Side-chain changes in an antibody Fv against CutA1

The binder covers two helices and a short adjoining loop on CutA1, a divalent ion tolerance protein from the Microgenomates group. This surface is rich in glutamate, lysine and other polar side chains, with a few hydrophobic ones among them. The binder is an antibody Fv, made of a heavy (VH) and a light (VL) variable domain.

Target sequence: MVYYLSMDEVSMKPVFINIPCPTKEEAIKLCTGLLEQELCVTTKIYEHVRLMWLEEKKITGDDVVIMTLKTTDINIPKIHRYMAEHHSWGNPCVEVGGIPVSRSSPSSLICVDLV

Starting design: VH: EVQLQQSGAELVKPGASVKLSCTASGFTLDFNLIHWVKQRPEQGLEWIGRINSDTDNIKYDPKFQGKATITADTSSNTAYLQLSSLTSEDTAVYYCARYIPDGYWGQGTTLTVSS VL: DIVLTQSQKFMSTSVGDRVSVTCKASQNVVFLLAWYQQKPGQSPKALIYSASIKESGVPDRFTGSGSGTDFTLTISNVQSEDLAEYFCQQHNELPYTFGGGTKLEIK

Here is the predicted structure of the unmutated complex.
């Protein structure tokens, strides 16, 4: 819906996409490639990000780098494929935010299950 | 293993055309830009152009527009550089390369233009 | 076009030394500069991209630094196999121009 409004009513929507990386160096590499592939318009890299979650009733976490992409929803499938090809984790979580539809909820769950 | 395999050496006469090939393995052309570079001992390295095979977006150095034609065939995972109206100034080694996310260069193709 | 100047065409050094290869851009390229090594009779090999990020498999003795217009490739503890020509290339603006190269000789 999601990204799944009726095709006749769909226009490209601006989205932000967050993707965690293990290092700044990898984030720069991936962001550069996405820009050159014209899969996003701008990127930002946030270092020293602490992710925290519950796992079997325990608080756990990891320290990561976050890359944030500005793009349109039409590019989301290609960005997933780019990450599968080039991201060192193979299938990182891809979180999508923007006007009312988020693909990243299912993607976040899938990324956790696959990682 | 990522590799770029280029076609063999060419000996051609002035005024002819030639088409050099560059076959990728270990990655797909539709998510990786392929660049072409000319090398002559006295003039060093010159960037010719690049192709985005997903969008068919091709960029050339203006010095090579009209001389060079870059194409790709995603079904064979092969990029091509065609050089037309050959002169002695086109005698060089020609490389294909991927710059990002990790840089790889082909082994080069020696082109000799001689009467 | 952006002109990249490698002011030293030739450098001579000894095994174990520290050497610095410089590259100056005619205009700001931010951090979008790559370094390549070309050994005699071989194709170029990528060493550094985005000024300071090492390519996979590149020995720790190679480091890149700089931003804007002034960039440096530093080789610490030079080894005999580092005999090569070193080129910079900018990725900021089309066409993606190269420096003229610096040939490193090992005594």
């Amino acid at each position: 819906m999601v990204y799944y409004l009726s095709m006749d009513e769909v226009s490209m929507k601006p989205v932000f996409i967050n993707i965690p990386c293990p290092t700044k160096e990898e984030a720069i590499k991936l962001c550069t490639g996405l820009l050159e592939q014209e899969l996003c318009v701008t990127t930002k890299i946030y270092e020293h990000v602490r992710l925290m979650w519950l796992e079997e009733k325990k608080i756990t976490g990891d320290d990561v780098v976050i890359m944030t992409l500005k793009t349109t929803d039409i590019n989301i499938p290609k960005i997933h494929r780019y990450m599968a090809e080039h991201h060192s984790w193979g299938n990182p979580c891809v979180e999508v935010g923007g006007i009312p539809v988020s693909r990243s909820s299912p993607s976040s769950l899938i990324c956790v299950d696959l990682v | 293993e990522v590799q770029l395999q280029q076609s063999g050496a060419e000996l051609v006469k002035p005024g002819a055309s030639v088409k050099l090939s560059c076959t990728a393995s270990g990655f797909t052309l539709d998510f990786n830009l392929i660049h072409w570079v000319k090398q002559r001992p006295e003039q060093g390295l010159e960037w010719i152009g690049r192709i985005n095979s997903d969008t068919d977006n091709i960029k050339y150095d203006p010095k090579f527009q009209g001389k060079a034609t870059i194409t790709a065939d995603t079904s064979s995972n092969t990029a091509y550089l065609q050089l037309s109206s050959l002169t002695s100034e086109d005698t060089a080694v020609y490389y294909c390369a991927r710059y990002i996310p990790d840089g790889y260069w082909g082994q080069g193709t020696t082109l000799t233009v001689s009467s | 076009d952006i002109v990249l100047t490698q002011s030293q065409k030739f450098m001579s050094t000894s095994v174990g030394d520290r050497v610095s290869v410089t590259c100056k851009a005619s205009q700001n390229v931010v951090f979008l500069l790559a370094w390549y090594q070309q050994k005699p009779g071989q194709s170029p090999k990528a060493l550094i991209y985005s000024a300071s990020i090492k390519e996979s498999g590149v020995p720790d003795r190679f480091t890149g630094s700089g931003s804007g217009t002034d960039f440096t490739l530093t080789i610490s503890n030079v080894q005999s196999e580092d005999l090569a020509e070193y080129f910079c290339q900018q990725h900021n603006e089309l066409p993606y121009t190269f420096g003229g190269g610096t040939k490193l000789e090992i005594k």

Binder residues carry the label VH or VL and are numbered sequentially along each chain, not by an antibody scheme. Unlabelled residues belong to the target. At the start, CDR-H3 and VL meet the first helix, which presents E25 to Q37, while CDR-H1 and CDR-H2 reach from its end to the second, which presents K78 to H86.

Each mutant is made from, and compared with, the best design so far, called the template. All structures and outcomes here are computed predictions about the interface, not measurements.

1. The first change is T to V at position 28 of VH, in CDR-H1, where threonine makes a backbone hydrogen bond to E85. If this change is made, binding is predicted to be poorer, and the starting design remains the template. The mutant has no reliable modelled placement on the target. Valine has a methyl in place of threonine's hydroxyl, so polarity may matter here, but there are no contacts to confirm it.

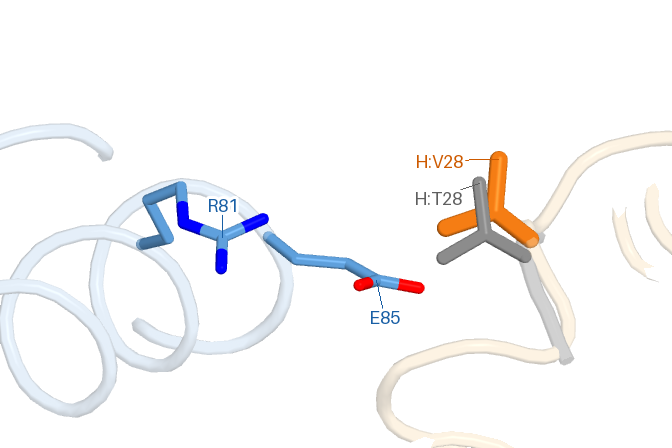
T to V at VH position 28 beside R81 and E85, with the old side chain gray, the new one orange and target residues blue. The close-ups each come from a single predicted structure, whose polar contacts are dashed; only those that persist from model to model count as bonds in the text.

2. VH F31, in CDR-H1, lies against K78, R81 and Y82 and makes a backbone hydrogen bond to Q37. Changing F to I at position 31 makes predicted binding much stronger, and this mutant becomes the template. Isoleucine loses the backbone bond but keeps the packing and extends it to E85. VH N52 gains a hydrogen bond to Q37, and VL I53 reaches K29. A compact, branched side chain probably fits this helix face better than a flat ring.

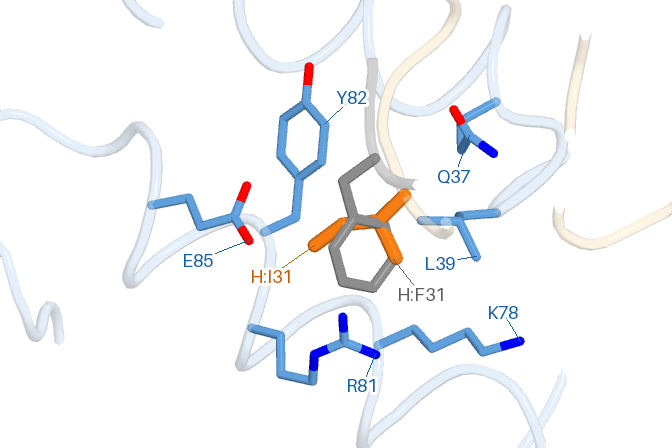
F to I at VH position 31, with Q37, K78, R81, Y82 and E85.

3. VH G103, in CDR-H3, has no consistent contact with the target. Under a change of G to P at position 103, predicted affinity moves upward, and proline is carried forward. It only grazes K29. Elsewhere, VH T55 and VH N57 engage E38, while the salt bridge from VH D102 to K29 and some VL packing disappear. Proline restricts the backbone, so the benefit may come from shaping the loop.

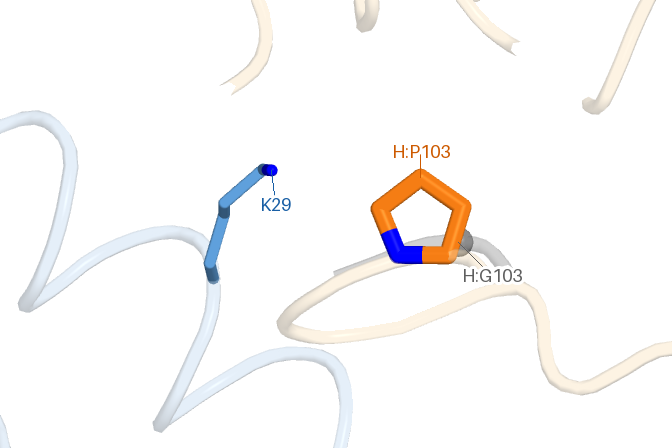
G to P at VH position 103, with K29.

4. Next is D to E at position 54 of VH, in CDR-H2, where aspartate rests against K78 and forms a salt bridge with it. Once this change is made, the modelled interaction is undermined, so the template stands. Glutamate keeps the same contacts, and VH D30 even gains a salt bridge to K78. The contacts do not explain the loss, though a longer, more flexible side chain may cost more to hold in place.

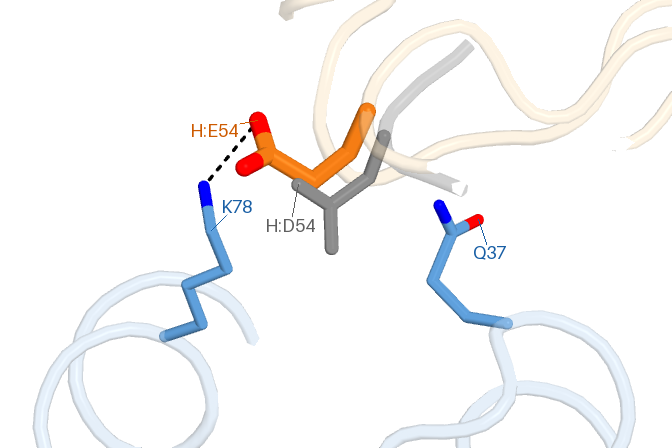
D to E at VH position 54, with Q37 and K78.

5. VL L94, in CDR-L3, makes no lasting contact with the target. The binder is modified through L to Y at position 94, and its predicted affinity holds roughly steady, leaving the template as it is. Tyrosine finds no partner either, which probably explains the indifference. Elsewhere, VL Y96 gains a hydrogen bond to E36 and VH N57 lets go of E38.

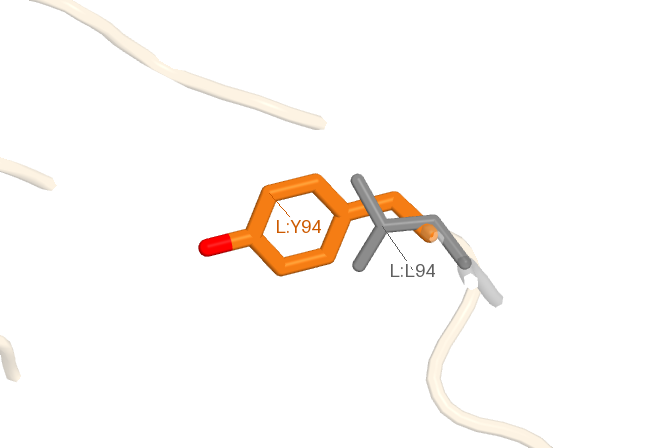
L to Y at VL position 94, with no target residue near enough to draw.

6. VH N57, in CDR-H2, touches E38 and hydrogen-bonds to it. Change N to R at position 57 and the mutant is expected to bind much like the template, which is retained. Arginine forms a salt bridge with E38, but VH T55 loses its hydrogen bond to that residue. One polar interaction seems simply to substitute for others.

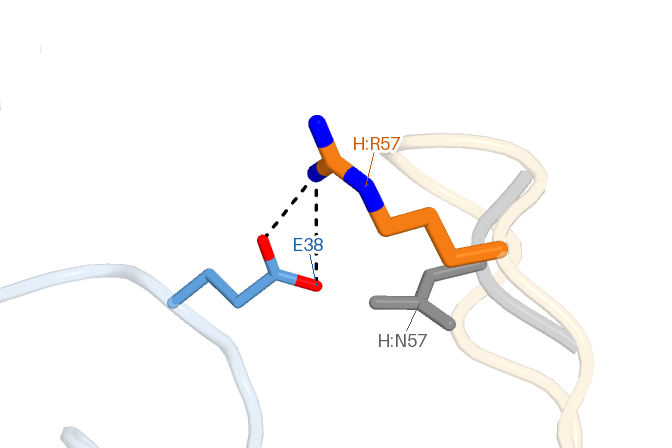
N to R at VH position 57, with E38.

7. Two VL changes come together: I to W at position 53, in CDR-L2, and Y to F at position 96, in CDR-L3. The isoleucine sits against E25, and the tyrosine only brushes E36. If both are made, predicted binding is comparable, and neither is kept. Tryptophan covers I28 as well as E25, phenylalanine still brushes E36, and VH N52 settles against Q37. Extra bulk at this end of the helix appears to add little, though the changes could offset each other.

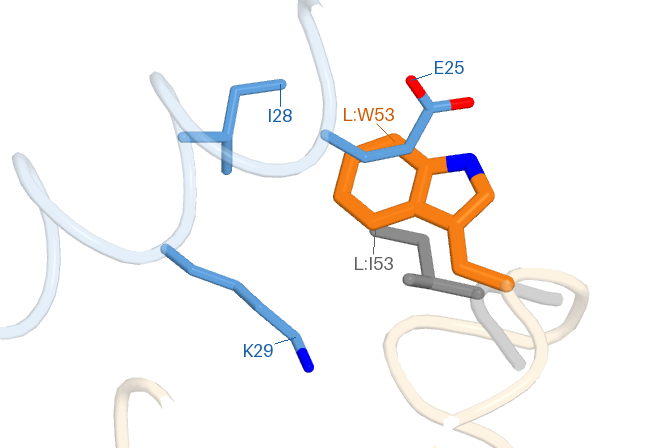
I to W at VL position 53, with E25, I28 and K29.

8. VL Y49 is a framework residue that leans on K29. Changing Y to F at position 49 makes computed binding essentially no different, and the template keeps tyrosine. Phenylalanine contacts both K29 and T32, VH D102 regains its salt bridge to K29, and VL Y96 hydrogen-bonds to E36. These additions bring no clear benefit, but the result suggests that the hydroxyl is dispensable.

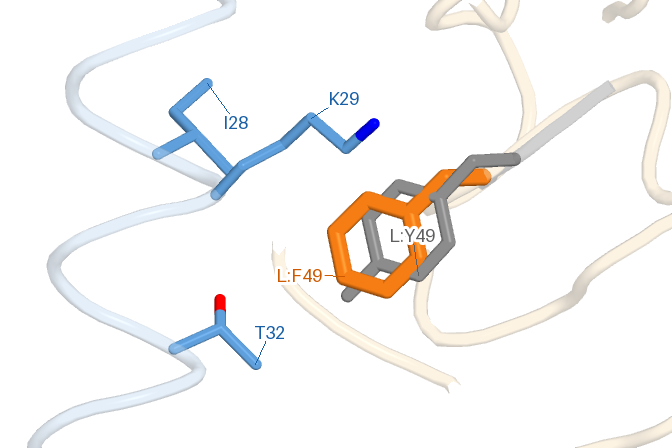
Y to F at VL position 49, with I28, K29 and T32.

9. This mutant combines T to K at position 28 and N to R at position 32 of VH, both in CDR-H1. In the template, threonine hydrogen-bonds to R81 and E85, while asparagine bonds to E85 and H86 and, through its backbone, to Q37. Under these changes, predicted affinity moves sharply downward, and both are dropped. No dependable bound arrangement emerges. Long, positive side chains probably disrupt a close-range polar network despite the nearby glutamate, but neither change can be blamed alone.

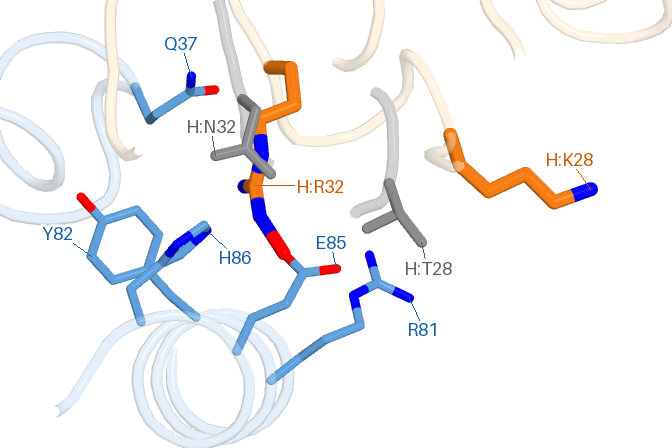
T to K at VH position 28 and N to R at VH position 32, with Q37, R81, Y82, E85 and H86.

10. The change is P to Y at position 101 of VH, in CDR-H3. Proline nestles against K29, L30 and H86, with a backbone hydrogen bond to K29. Once it is replaced, the modelled interaction is severely undermined, and the template stays. Tyrosine lies against T32 and E36 instead. Despite new bonds to K29 and E25, the binder loses contacts as far away as VH T28 with E85 and VH N57 with E38. The small proline ring probably helps seat the whole Fv across the helices.

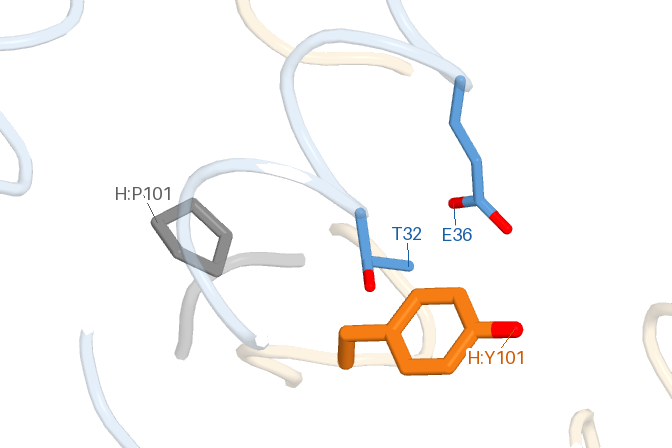
P to Y at VH position 101, with T32 and E36, the old binder overlaid on the new pose.

11. VH L33, in CDR-H1, contacts E36 and makes a backbone hydrogen bond to Q37, while VH R98, in CDR-H3, just reaches H86. The binder is modified through L to W at position 33 and R to M at position 98, and its predicted affinity falls steeply. Neither is kept. Tryptophan bonds to the E36 backbone and lies on Q37, and methionine meets H86, but VH D30, VH N32 and VH N52 all lose hydrogen bonds with Q37. That disruption may outweigh the new packing, whichever change causes it.

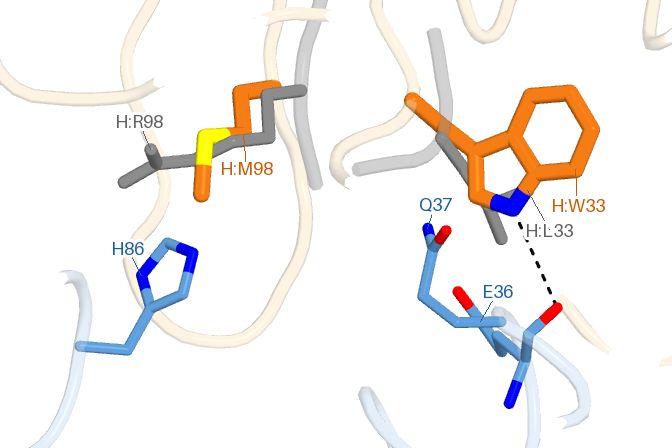
L to W at VH position 33 and R to M at VH position 98, with E36, Q37 and H86.

12. VH I100, in CDR-H3, covers K29, T32 and G33, and VL Y49 leans on K29. Change I to F at position 100 of VH and Y to F at position 49 of VL, and the result is a stronger predicted binder that becomes the template. VH F100 covers T32, G33 and E36, while VL F49 spans I28, K29 and T32. VH H35 bonds to E36 and VH D102 pairs with K29, although some hydrogen bonds to Q37 and E38 go. Because the VL change alone is neutral in mutant 8, the gain probably depends on VH F100, by itself or in combination. Lacking a side chain, G33 may leave a shelf that suits a ring.

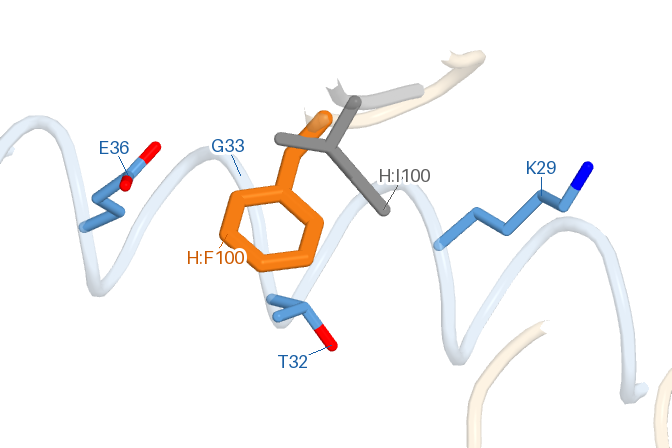
I to F at VH position 100, with K29, T32, G33 and E36.

13. Here the change is N to M at position 32 of VH, where asparagine hydrogen-bonds to E85, H86 and, by its backbone, Q37. If it is made, binding is expected to be poorer, so asparagine stays. Methionine rests against Y82 and H86 but makes none of those bonds. Hydrophobic contact seems an inadequate substitute for an amide that satisfies polar partners.

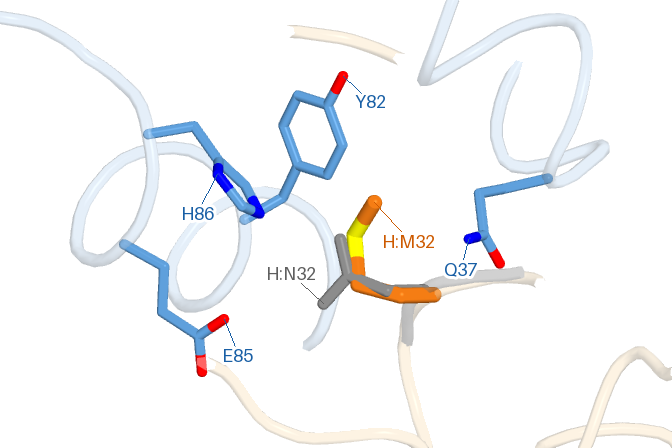
N to M at VH position 32, with Q37, Y82, E85 and H86.

14. VH I31 lies against R81, Y82 and E85, and VH P101 against K29, L30, Y82 and H86. Changing I to N at position 31 together with P to Y at position 101 makes predicted binding far weaker, and the template is unchanged. Asparagine bonds to E85 and the R81 backbone, and tyrosine this time stays beside K29, L30 and H86. Polar contacts appear elsewhere, but VH T28 loses its bonds to R81 and E85. Given mutant 10, tyrosine could account for the decline, so the effect of asparagine is unresolved.

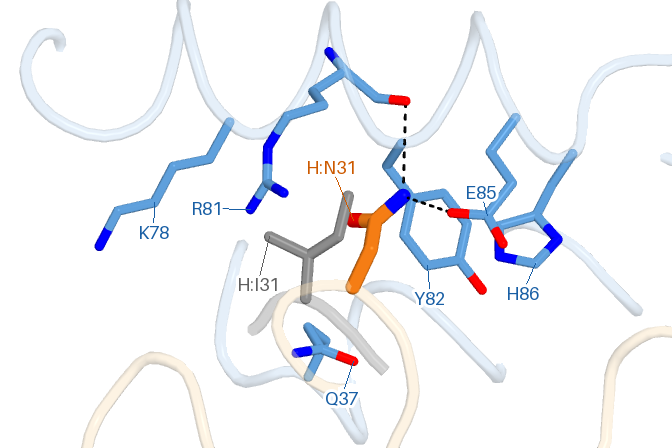
I to N at VH position 31, with R81, Y82, E85 and neighbouring target residues.

15. VH T55, in CDR-H2, has no stable target contact in the current template. Under a change of T to N at position 55, computed affinity hardly moves, and threonine is retained. Asparagine only skims E38, probably too lightly to matter.

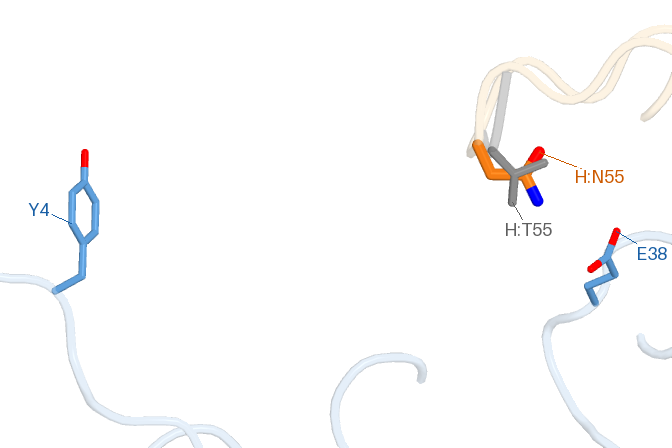
T to N at VH position 55, with Y4 and E38.

16. The change is D to N at position 54 of VH, where aspartate touches K78 and pairs with its charge. Once it is made, the predicted interaction is preserved at about the level of the template, which stays. Asparagine hydrogen-bonds to K78 and the Q37 backbone and contacts L39. Taken with mutant 4, this suggests that side-chain length matters more here than charge.

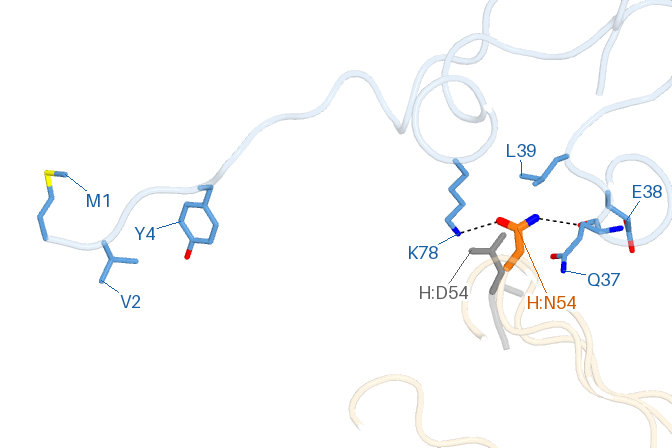
D to N at VH position 54, with target residues including Q37, E38, L39 and K78.

17. VH D102, in CDR-H3, forms a salt bridge with K29, and VL F49 spans I28, K29 and T32. The binder is modified through D to Q at position 102 of VH and F to R at position 49 of VL, and its expected affinity falls a long way. Both are discarded. Glutamine scarcely reaches K29, arginine contacts only K29, and VL E55 loses its own salt bridge to that lysine. Removing an acid while adding a base probably makes the site inhospitable to K29, though the two effects are not separated.

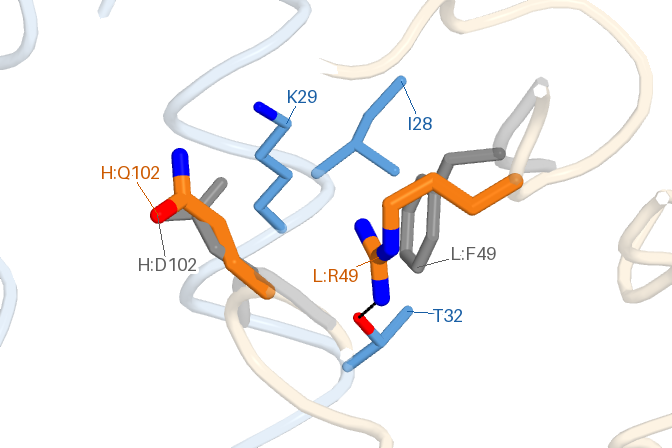
F to R at VL position 49 and D to Q at VH position 102, with I28, K29 and T32.

18. VH F27, in CDR-H1, makes only glancing contact with E85. Change F to N at position 27 and the Fv ends up a much weaker binder in the prediction, so phenylalanine stays. Asparagine has no persistent contact, and the binder shifts on the target. VH T28 loses its bonds to R81 and E85, and VH D30 comes close to the like charge of E85. The ring probably supports the loop from within, positioning its neighbours.

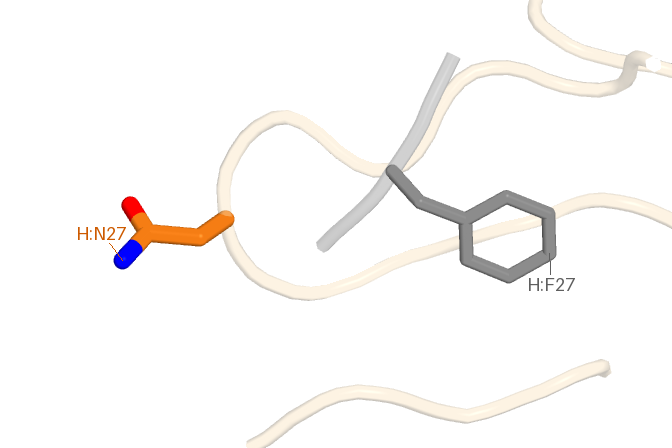
F to N at VH position 27, with the old binder overlaid on the new pose and no target residue near enough to draw.

The best design overall is mutant 12, predicted to bind far better than the start, with a confidently modelled interface. In VH it carries F to I at position 31, G to P at position 103 and I to F at position 100, and in VL, Y to F at position 49.

Final design: VH: EVQLQQSGAELVKPGASVKLSCTASGFTLDINLIHWVKQRPEQGLEWIGRINSDTDNIKYDPKFQGKATITADTSSNTAYLQLSSLTSEDTAVYYCARYFPDPYWGQGTTLTVSS VL: DIVLTQSQKFMSTSVGDRVSVTCKASQNVVFLLAWYQQKPGQSPKALIFSASIKESGVPDRFTGSGSGTDFTLTISNVQSEDLAEYFCQQHNELPYTFGGGTKLEIK

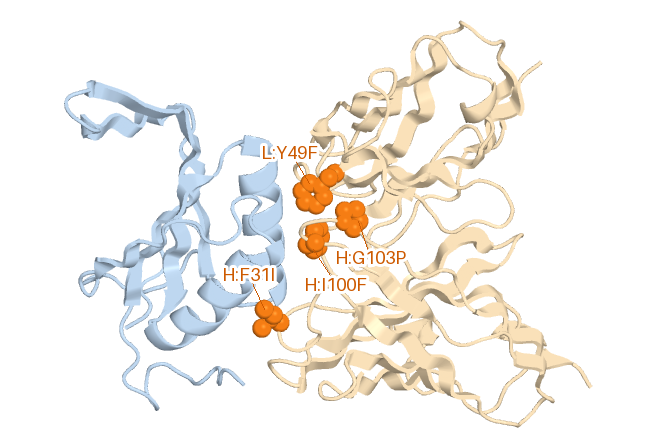
The whole final complex, with the target pale blue, the binder pale orange and side chains that differ from the start as orange spheres.

Against the second helix, the predictions favor a closely fitted CDR-H1: small hydrogen-bonding side chains at VH 28 and VH 32 for R81, E85 and H86, a branched hydrophobic one at VH 31, and phenylalanine at VH 27, apparently as support. In CDR-H3 they favor proline at VH 101, between the helices, and at VH 103. Along the first helix they favor aromatic rings at VH 100 and VL 49 together, with the acidic VH D102 and VL E55 around K29. Facing K78, VH 54 is best kept short, as aspartate or asparagine.

The changes tried at VH 55, VH 57, VL 53, VL 94 and VL 96 are tolerated without predicted gain. The predictions argue against tyrosine at VH 101, valine at VH 28, long side chains at VH 32, and combinations that make the surroundings of K29 more positive or put tryptophan at VH 33 alongside methionine at VH 98. Above all, they favor better-fitting packing that leaves the CDR-H1 hydrogen bonds to the second helix intact.